# Side-chain swaps in a nanobody against an RNA polymerase sigma subunit

The target was an RNA polymerase sigma subunit from Myxococcota, or possibly one domain of it: MGTDAARAADRSLARRCAAGDADAQRALFRAHRERVHVVLYRILGTNREMEDLAQEAFLEIFRSLPRFRGEAQLSTWVDRITTRVATRHLRRKKGTPARLEAVAELVDGDDPARTVELREVARRLYGVLDALSPEMRIAYALHVVDGRPLREVAKLTDATLVATKTRVWRARRAVEARAARDPVLAEWVG

The starting binder was a 121-residue nanobody: QVQLVETGGGLVQPGGSLRLSCTASGFTFKAYMMNWVRQAPGKGLEWLSGISAILGYIYYADSVKGRFTISRDNAKNTLYLQMNSLQPDDTAVYFCARTRGRDLDDPDAYWGQGTQVTVSS

The two are predicted to dock like this:
């Protein structure tokens, strides 16, 4: 029941947005704003470029809506475009050395002492991820950090399932190797 | 040598609560995503909830969202499931599972033996 009704609602919203309906455009933005921010945050581990990247993602989402046919959920469409924006961003920053920067709250609502510890772990993890290829970083972030099934990660990154499995495996090995020399991170990675 | 041992199952009346525990040994507990999965009589496996390793992100199936709460205590190598507002269709064997993601098709998954939960008047 929900799949057909949800797809019909997604198609209706997309058509109204493509027709220039400002209320529909605001509704789409409100419905997906948090989703875009979460995807970008899982991949990047920082809020530093968040506002610019989220704006870029929504501009691309709105530009692409005339092509949305409702074969997948709108949320999947949004995630794929957001992932593409993140990939493009990471490619522009290729070769930037890993660095430890202040990281916005990745985890909230928990014990304050645990929250401080998790922020430090996140800062070190994303420092390691900065040394990986964009493809390996994104696959790791979506699968290992965000917990998405490998088949979904493959769809979001426009990759084969085999390529996705390889990227995740290589990323895990790289993280484990670096964690062996980082007492804070080693406690959490293994 | 990997072991996952579930406890805390039992008989409970509709509307009641139970807290399940899963004690892990033989691996670095905090390095893995941990999950609760159930199998009702005559049915397949249903993934219920998972908690990611490194950053502790929590996920729920729609069927249990709002009623069940997953947590982990890495110092005690223990995974928990607090189950509230239990109904007869929650009757199942509940398994603790170590996986690499939220899918049950992970060939590297390890499973506990399970604990029976029965909801009946």
């Amino acid at each position: 029941m929900g799949t057909d009704a949800a797809r019909a609602a997604d198609r209706s919203l997309a058509r109204r947005c493509a027709a220039g309906d400002a209320d529909a455009q605001r509704a789409l933005f409100r419905a997906h704003r948090e989703r875009v921010h979460v995807v970008l945050y899982r991949i990047l581990g920082t809020n530093r470029e968040m506002e610019d990247l989220a704006q870029e993602a929504f501009l691309e989402i709105f530009r692409s809506l005339p092509r949305f046919r409702g074969e997948a959920q709108l949320s999947t469409w949004v995630d794929r475009i957001t992932t593409r924006v993140a990939t493009r961003h990471l490619r522009r920053k290729k070769g930037t050395p890993a660095r430890l920067e202040a990281v916005a709250e990745l985890v909230d609502g928990d014990d304050p002492a645990r929250t401080v510890e998790l922020r430090e772990v996140a800062r070190r993890l994303y420092g390691v991820l900065d040394a990986l290829s964009p493809e390996m970083r994104i696959a790791y972030a979506l699968h290992v950090v965000d917990g998405r099934p490998l088949r979904e990660v493959a769809k979001l990154t426009d990759a084969t399932l085999v390529a996705t499995k390889t990227r995740v495996w290589r990323a895990r090995r790289a993280v484990e190797a670096r964690a062996a020399r980082d007492p804070v991170l080693a406690e959490w990675v293994g | 040598q990997v072991q996952l041992v579930e406890t805390g199952g039992g008989l409970v009346q509709p509307g009641g609560s139970l807290r399940l525990s899963c004690t892990a040994s033989g691996f670095t507990f905090k390095a893995y995503m941990m999950n609760w999965v159930r199998q009702a009589p005559g049915k397949g496996l249903e993934w219920l909830s998972g908690i990611s390793a490194i950053l502790g992100y929590i996920y729920y199936a729609d069927s249990v969202k709002g009623r069940f709460t997953i947590s982990r205590d890495n110092a005690k190598n223990t995974l928990y499931l607090q189950m509230n507002s239990l109904q007869p269709d929650d009757t199942a064997v509940y398994f603790c599972a170590r996986t690499r993601g939220r899918d049950l098709d992970d060939p590297d998954a390890y499973w506990g033996q399970g604990t029976q939960v029965t909801v009946s008047s």

The site combined a hydrophobic helical patch around target Ala122 and Leu125, a helix end and loop spanning His143 to Pro149, and the tail from Ala186 to Gly190. The binder's CDR1 loop lay against the tail, CDR2 reached the hydrophobic patch and Asp146, and CDR3 followed the loop around Gly147.

All structures and outcomes here were computed, not measured. Numbering runs sequentially along each chain, following no antibody scheme. Each mutant was built on the running best, and its swaps were carried forward only if it ranked higher.

## Tyrosine in place of Leu55

Benchmarked against the running best, the Tyr55 mutant ranked lower for predicted binding. Leucine had rested against target Ala122, whereas the mutant could not be placed reliably. A larger, more polar ring may have suited this hydrophobic patch poorly.

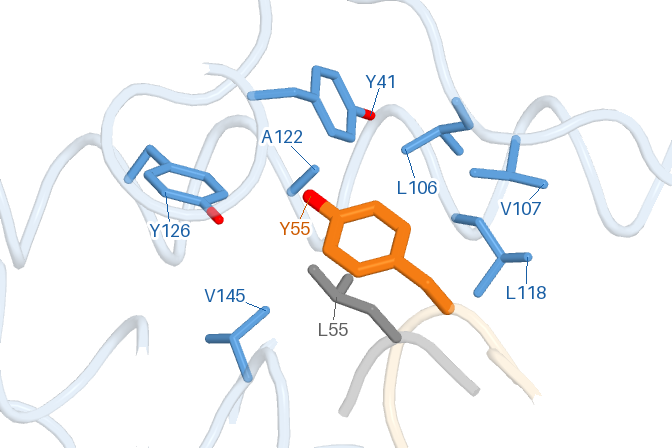
Tyrosine (orange) in place of Leu55 (gray), with target residues including Leu118, Ala122 and Tyr126 in blue. The close-ups each come from a single predicted structure, whose polar contacts are dashed; some don't hold up in repeat predictions, and the text doesn't count them.

## Proline in place of Ala53

With proline at 53, the binder was predicted to outperform the running best. Alanine had made no lasting contact, but proline met target Val144, and binder Arg102 gained packing against target Pro149. The ring plausibly added nonpolar surface while stiffening CDR2. This swap was kept.

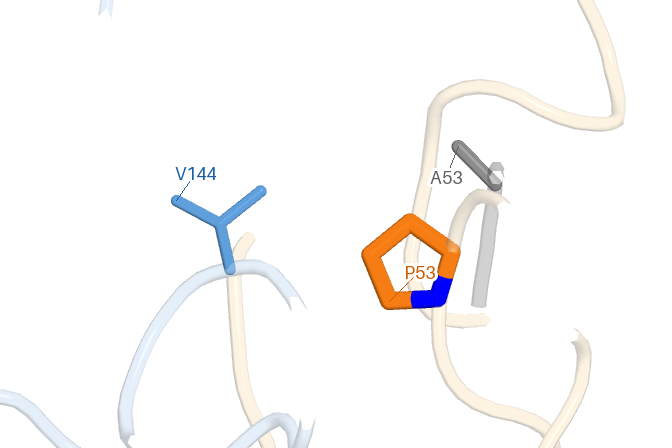
Proline in place of Ala53, with target Val144.

## Asparagine in place of Gly101

The Asn101 mutant's modelled interaction lost strength against the running best. Glycine had grazed target His143 and Gly147, while asparagine pressed against His143 and Pro149. Binder Arg102 traded its Pro149 contact for a salt bridge to target Asp146, and binder Leu55 gained packing. These contacts did not explain the decline.

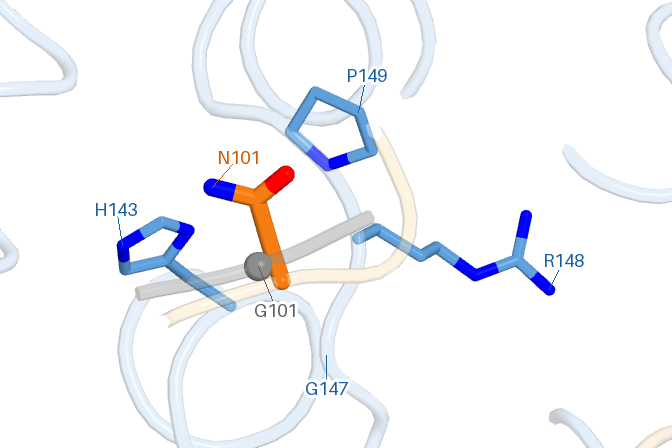
Asparagine in place of Gly101, with target His143, Gly147 and Pro149.

## Histidine in place of Ser52

Put simply, histidine at 52 was predicted to make the binder stick far less tightly. Serine had hydrogen-bonded to the backbone of target Val145, and no dependable arrangement emerged for the mutant. A ring probably could not fit where the small hydroxyl had approached the main chain.

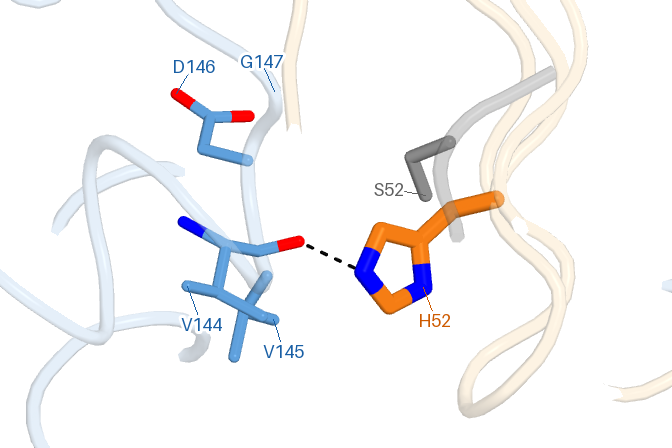
Histidine in place of Ser52, with target Val144 through Gly147.

## Phenylalanine in place of Pro53

Phenylalanine at 53 appeared detrimental to predicted binding. Proline had sat against target Val144, but the mutant's position was uncertain. Hydrophobicity alone seemed insufficient, suggesting that proline's compactness or rigidity mattered.

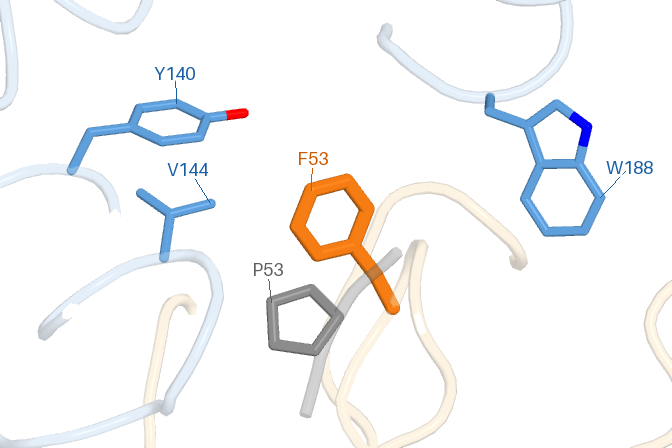
Phenylalanine in place of Pro53, with target Tyr140, Val144 and Trp188.

## Lysine in place of Gly101

With lysine at 101, affinity was expected to decrease sharply. Glycine's light touch on target His143 and Gly147 gave way to a poorly defined complex. A long, positive side chain may have been crowded here, or repelled by target Arg148.

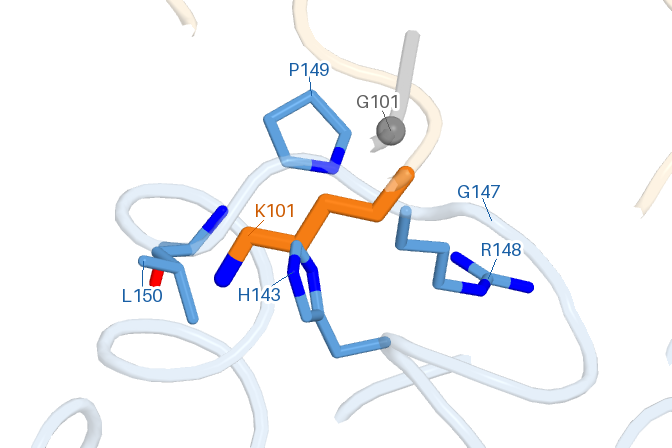
Lysine in place of Gly101, overlaid on the earlier pose, with target His143, Gly147 and Arg148.

## Phenylalanine in place of Ile54

Compared with the running best, the Phe54 mutant ranked far lower for computed binding. Isoleucine had only brushed target Leu118, Tyr140, Val144 and Trp188, and the mutant found no convincing fit. Loose contact apparently did not mean room for an aromatic ring.

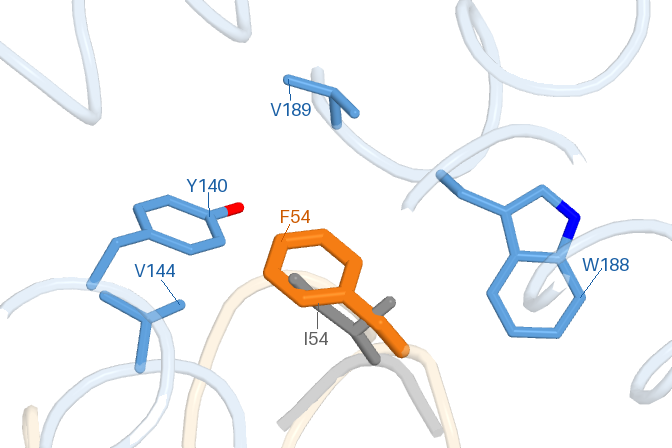
Phenylalanine in place of Ile54, with target Tyr140, Val144 and Trp188.

## Asparagine in place of Asp103

Assessed with asparagine at 103, the modelled binder greatly underperformed the running best. Aspartate had leaned on target Pro149, while the mutant's contacts remained unresolved. Because the swap preserved size, the negative charge may have mattered near target Arg151, although no salt bridge had been seen there.

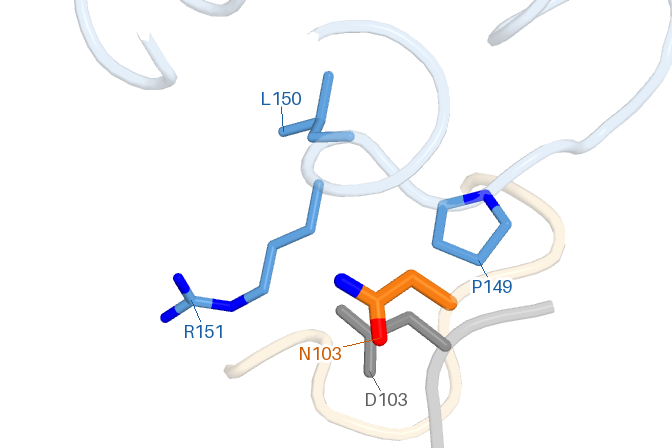
Asparagine in place of Asp103, overlaid on the earlier pose, with target Pro149, Leu150 and Arg151.

## Proline in place of Ile54, phenylalanine in place of Asp103

This double mutant's predicted interaction lost much strength against the running best. Isoleucine had skimmed the surface around target Val144 and aspartate had met target Pro149, but neither replacement could be located with confidence. Proline may have distorted CDR2, and phenylalanine exchanged charge for bulk. Their effects could not be separated.

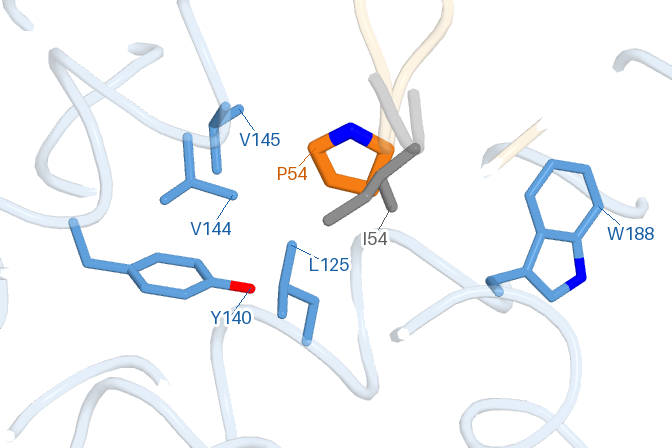
Proline in place of Ile54, overlaid on the earlier pose, with target Leu125, Val144 and Trp188.

## Methionine in place of Tyr57

In short, methionine at 57 was expected to make the binder hold far less tightly. Tyrosine had lain against target Arg42 and Val145, and the mutant had no clear binding position. A flexible chain was probably a poor substitute for that broad, flat ring.

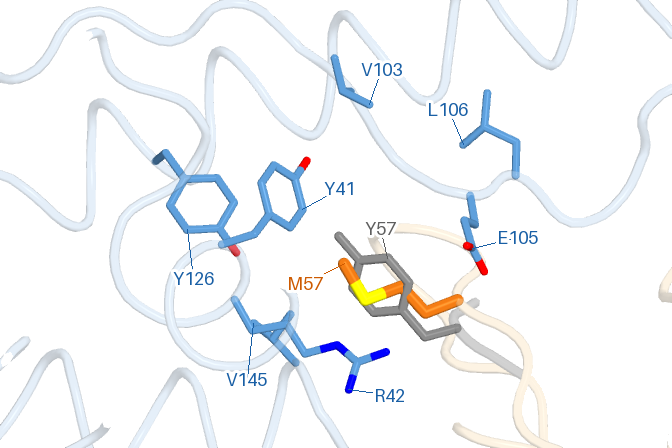
Methionine in place of Tyr57, with target Arg42, Leu106 and Val145.

## Tyrosine in place of Lys30, phenylalanine in place of Ser52

Together, these swaps appeared highly detrimental to modelled binding. Lysine had contacted target Trp188 and formed a salt bridge with Glu187, while serine had bonded to the Val145 backbone. The mutant, whose placement was unreliable, lacked both the charge and the small hydroxyl. Either loss could have been responsible.

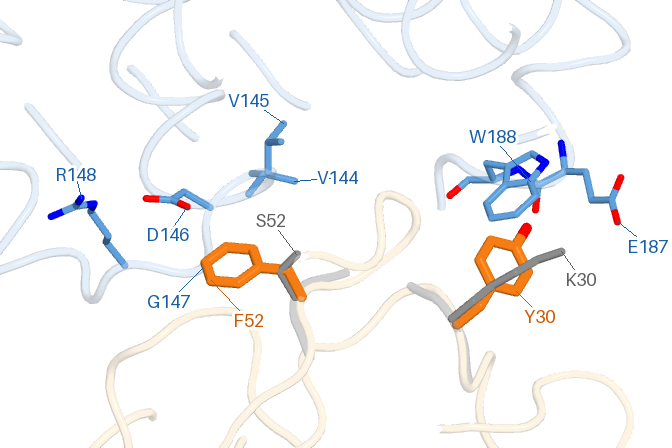
Tyrosine in place of Lys30 and phenylalanine in place of Ser52, overlaid on the earlier pose, with target Val145, Glu187 and Trp188.

## Serine in place of Gly101

With serine at 101, affinity was expected to increase greatly. Serine settled against target Gly147, which glycine had only grazed. Binder Leu55 gained contact with target Leu125, while binder Arg102 lost its packing on target Pro149. Serine may have filled a space too tight for asparagine or lysine. It joined Pro53 in the running best.

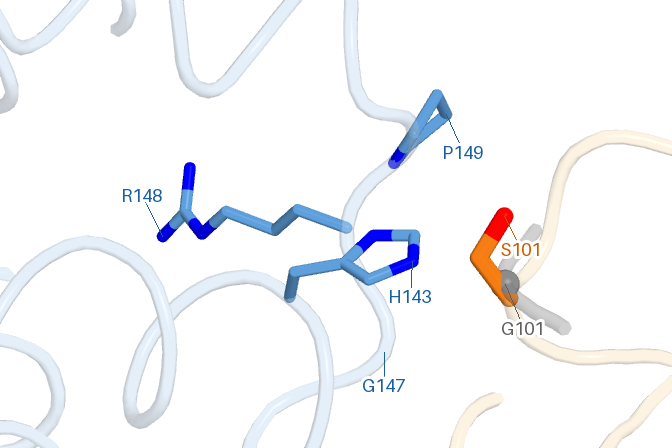
Serine in place of Gly101, with target His143, Gly147 and Pro149.

## Methionine in place of Arg100, glutamate in place of Ser101

Benchmarked against the running best, this mutant ranked far lower for predicted binding. Arginine had packed against target Arg172 despite their like charges, whereas methionine scarcely reached it. Glutamate exchanged serine's contact with target Gly147 for His143, Pro149 and a hydrogen bond to the Leu150 backbone. Binder Arg102 gained a salt bridge to target Asp146, but binder Pro53 left target Val144. Excess size at 101 would fit the earlier mutants, though neither swap was tested alone.

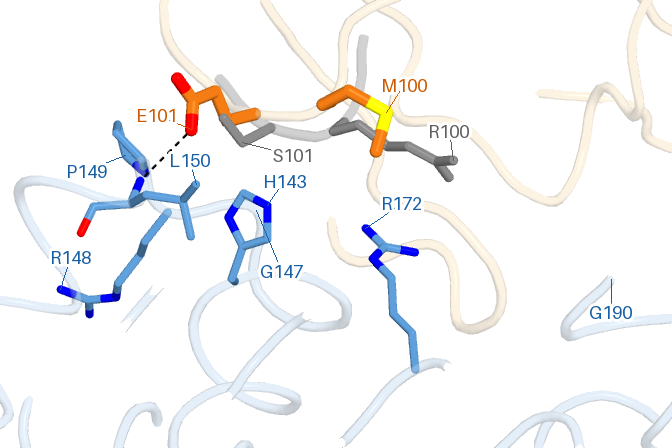
Methionine in place of Arg100 and glutamate in place of Ser101, with target His143, Leu150 and Arg172.

## Phenylalanine in place of Leu55, glutamine in place of Tyr57

The computed interaction of this mutant lost considerable strength against the running best. Leucine had covered target Val121, Ala122 and Leu125; phenylalanine kept Ala122 and reached Arg42, Val103, Tyr126 and Val145. Glutamine replaced tyrosine's packing with a hydrogen bond to target Arg42. The binder shifted, gaining salt bridges elsewhere but losing the bond from its Ser52 to target Val145. The new contacts apparently could not make up for the original fit.

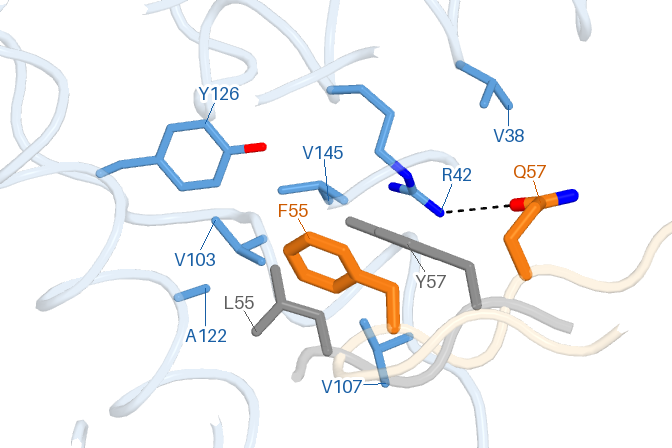
Phenylalanine in place of Leu55 and glutamine in place of Tyr57, with target Arg42, Ala122 and Val145.

## Threonine in place of Ser52 and of Ile58

With both threonines, the binder was predicted to outperform the running best. Thr52 preserved the hydrogen bond to the target Val145 backbone and added packing against Val145 and Asp146. Position 58 made no lasting contact before or after. Binder Lys30 and Ile54 gained contacts with the target's tail, while binder Pro53, Arg100 and Ser101 lost packing. The extra methyl group at 52 offered a plausible explanation, but no mutant isolated it. Both swaps were kept.

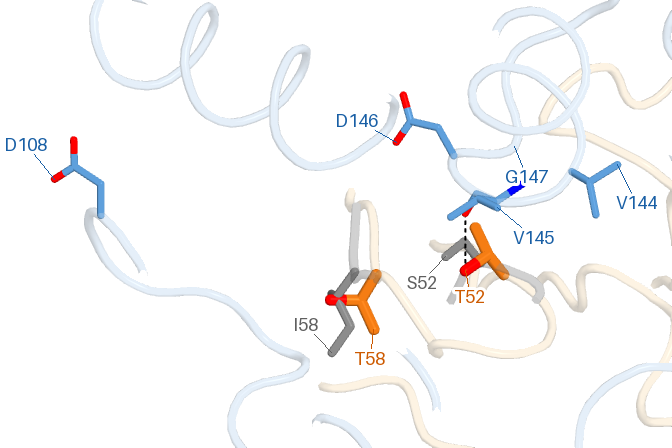
Threonine in place of Ser52 and of Ile58, with target Asp108, Val145 and Asp146.

## Histidine in place of Ile54

Put simply, histidine at 54 was predicted to loosen binding greatly. It retained isoleucine's contact with target Val189 and added a hydrogen bond to the Trp188 backbone. However, binder Thr52 lost its bond and packing with target Val145, and binder Ala31 left target Gly190. Those losses may have outweighed the gain.

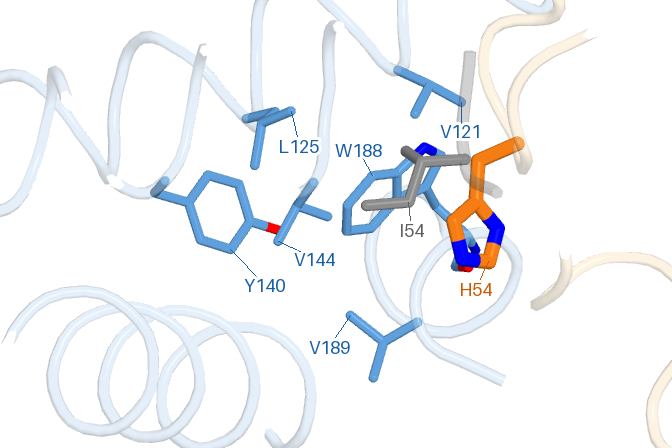
Histidine in place of Ile54, with target Val144, Trp188 and Val189.

## The resulting design

The overall best carried Thr52, Pro53, Thr58 and Ser101, and ranked far above the start for predicted binding.

Its sequence was: QVQLVETGGGLVQPGGSLRLSCTASGFTFKAYMMNWVRQAPGKGLEWLSGITPILGYTYYADSVKGRFTISRDNAKNTLYLQMNSLQPDDTAVYFCARTRSRDLDDPDAYWGQGTQVTVSS

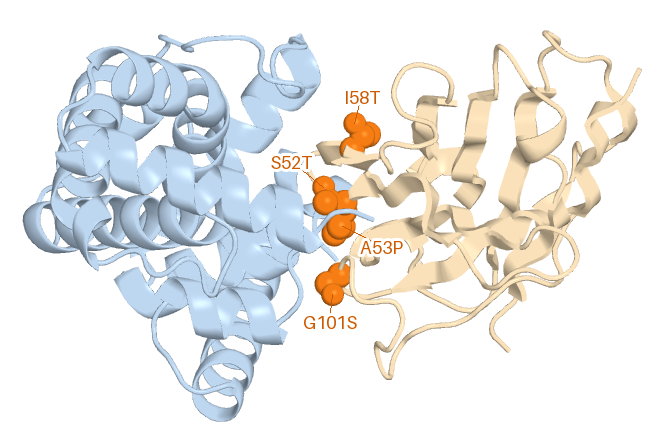
The final complex, with the target pale blue, the binder pale orange and the changed side chains as orange spheres.

## What this target wants from a binder

The predictions favored a close fit along target Val145 to Pro149. On the binder, that meant a small hydroxyl side chain at 52, Tyr59 hydrogen-bonding to target Asp146, Arg102 pairing with that same aspartate and the Gly147 backbone, and aspartate at 103 against target Pro149. Proline at 53 and serine at 101 were also preferred, although neither retained steady packing in the final complex.

Around this core, the predictions favored aliphatic Ile54 against target Val189, Leu55 on the hydrophobic helix, and aromatic Tyr57 against target Arg42 and Val145, with binder Lys30 and Ala31 holding the target's tail. They disfavored aromatic rings at binder positions 52 through 55, side chains larger than serine at 101, and removal of the ring at 57 or the charge at 103.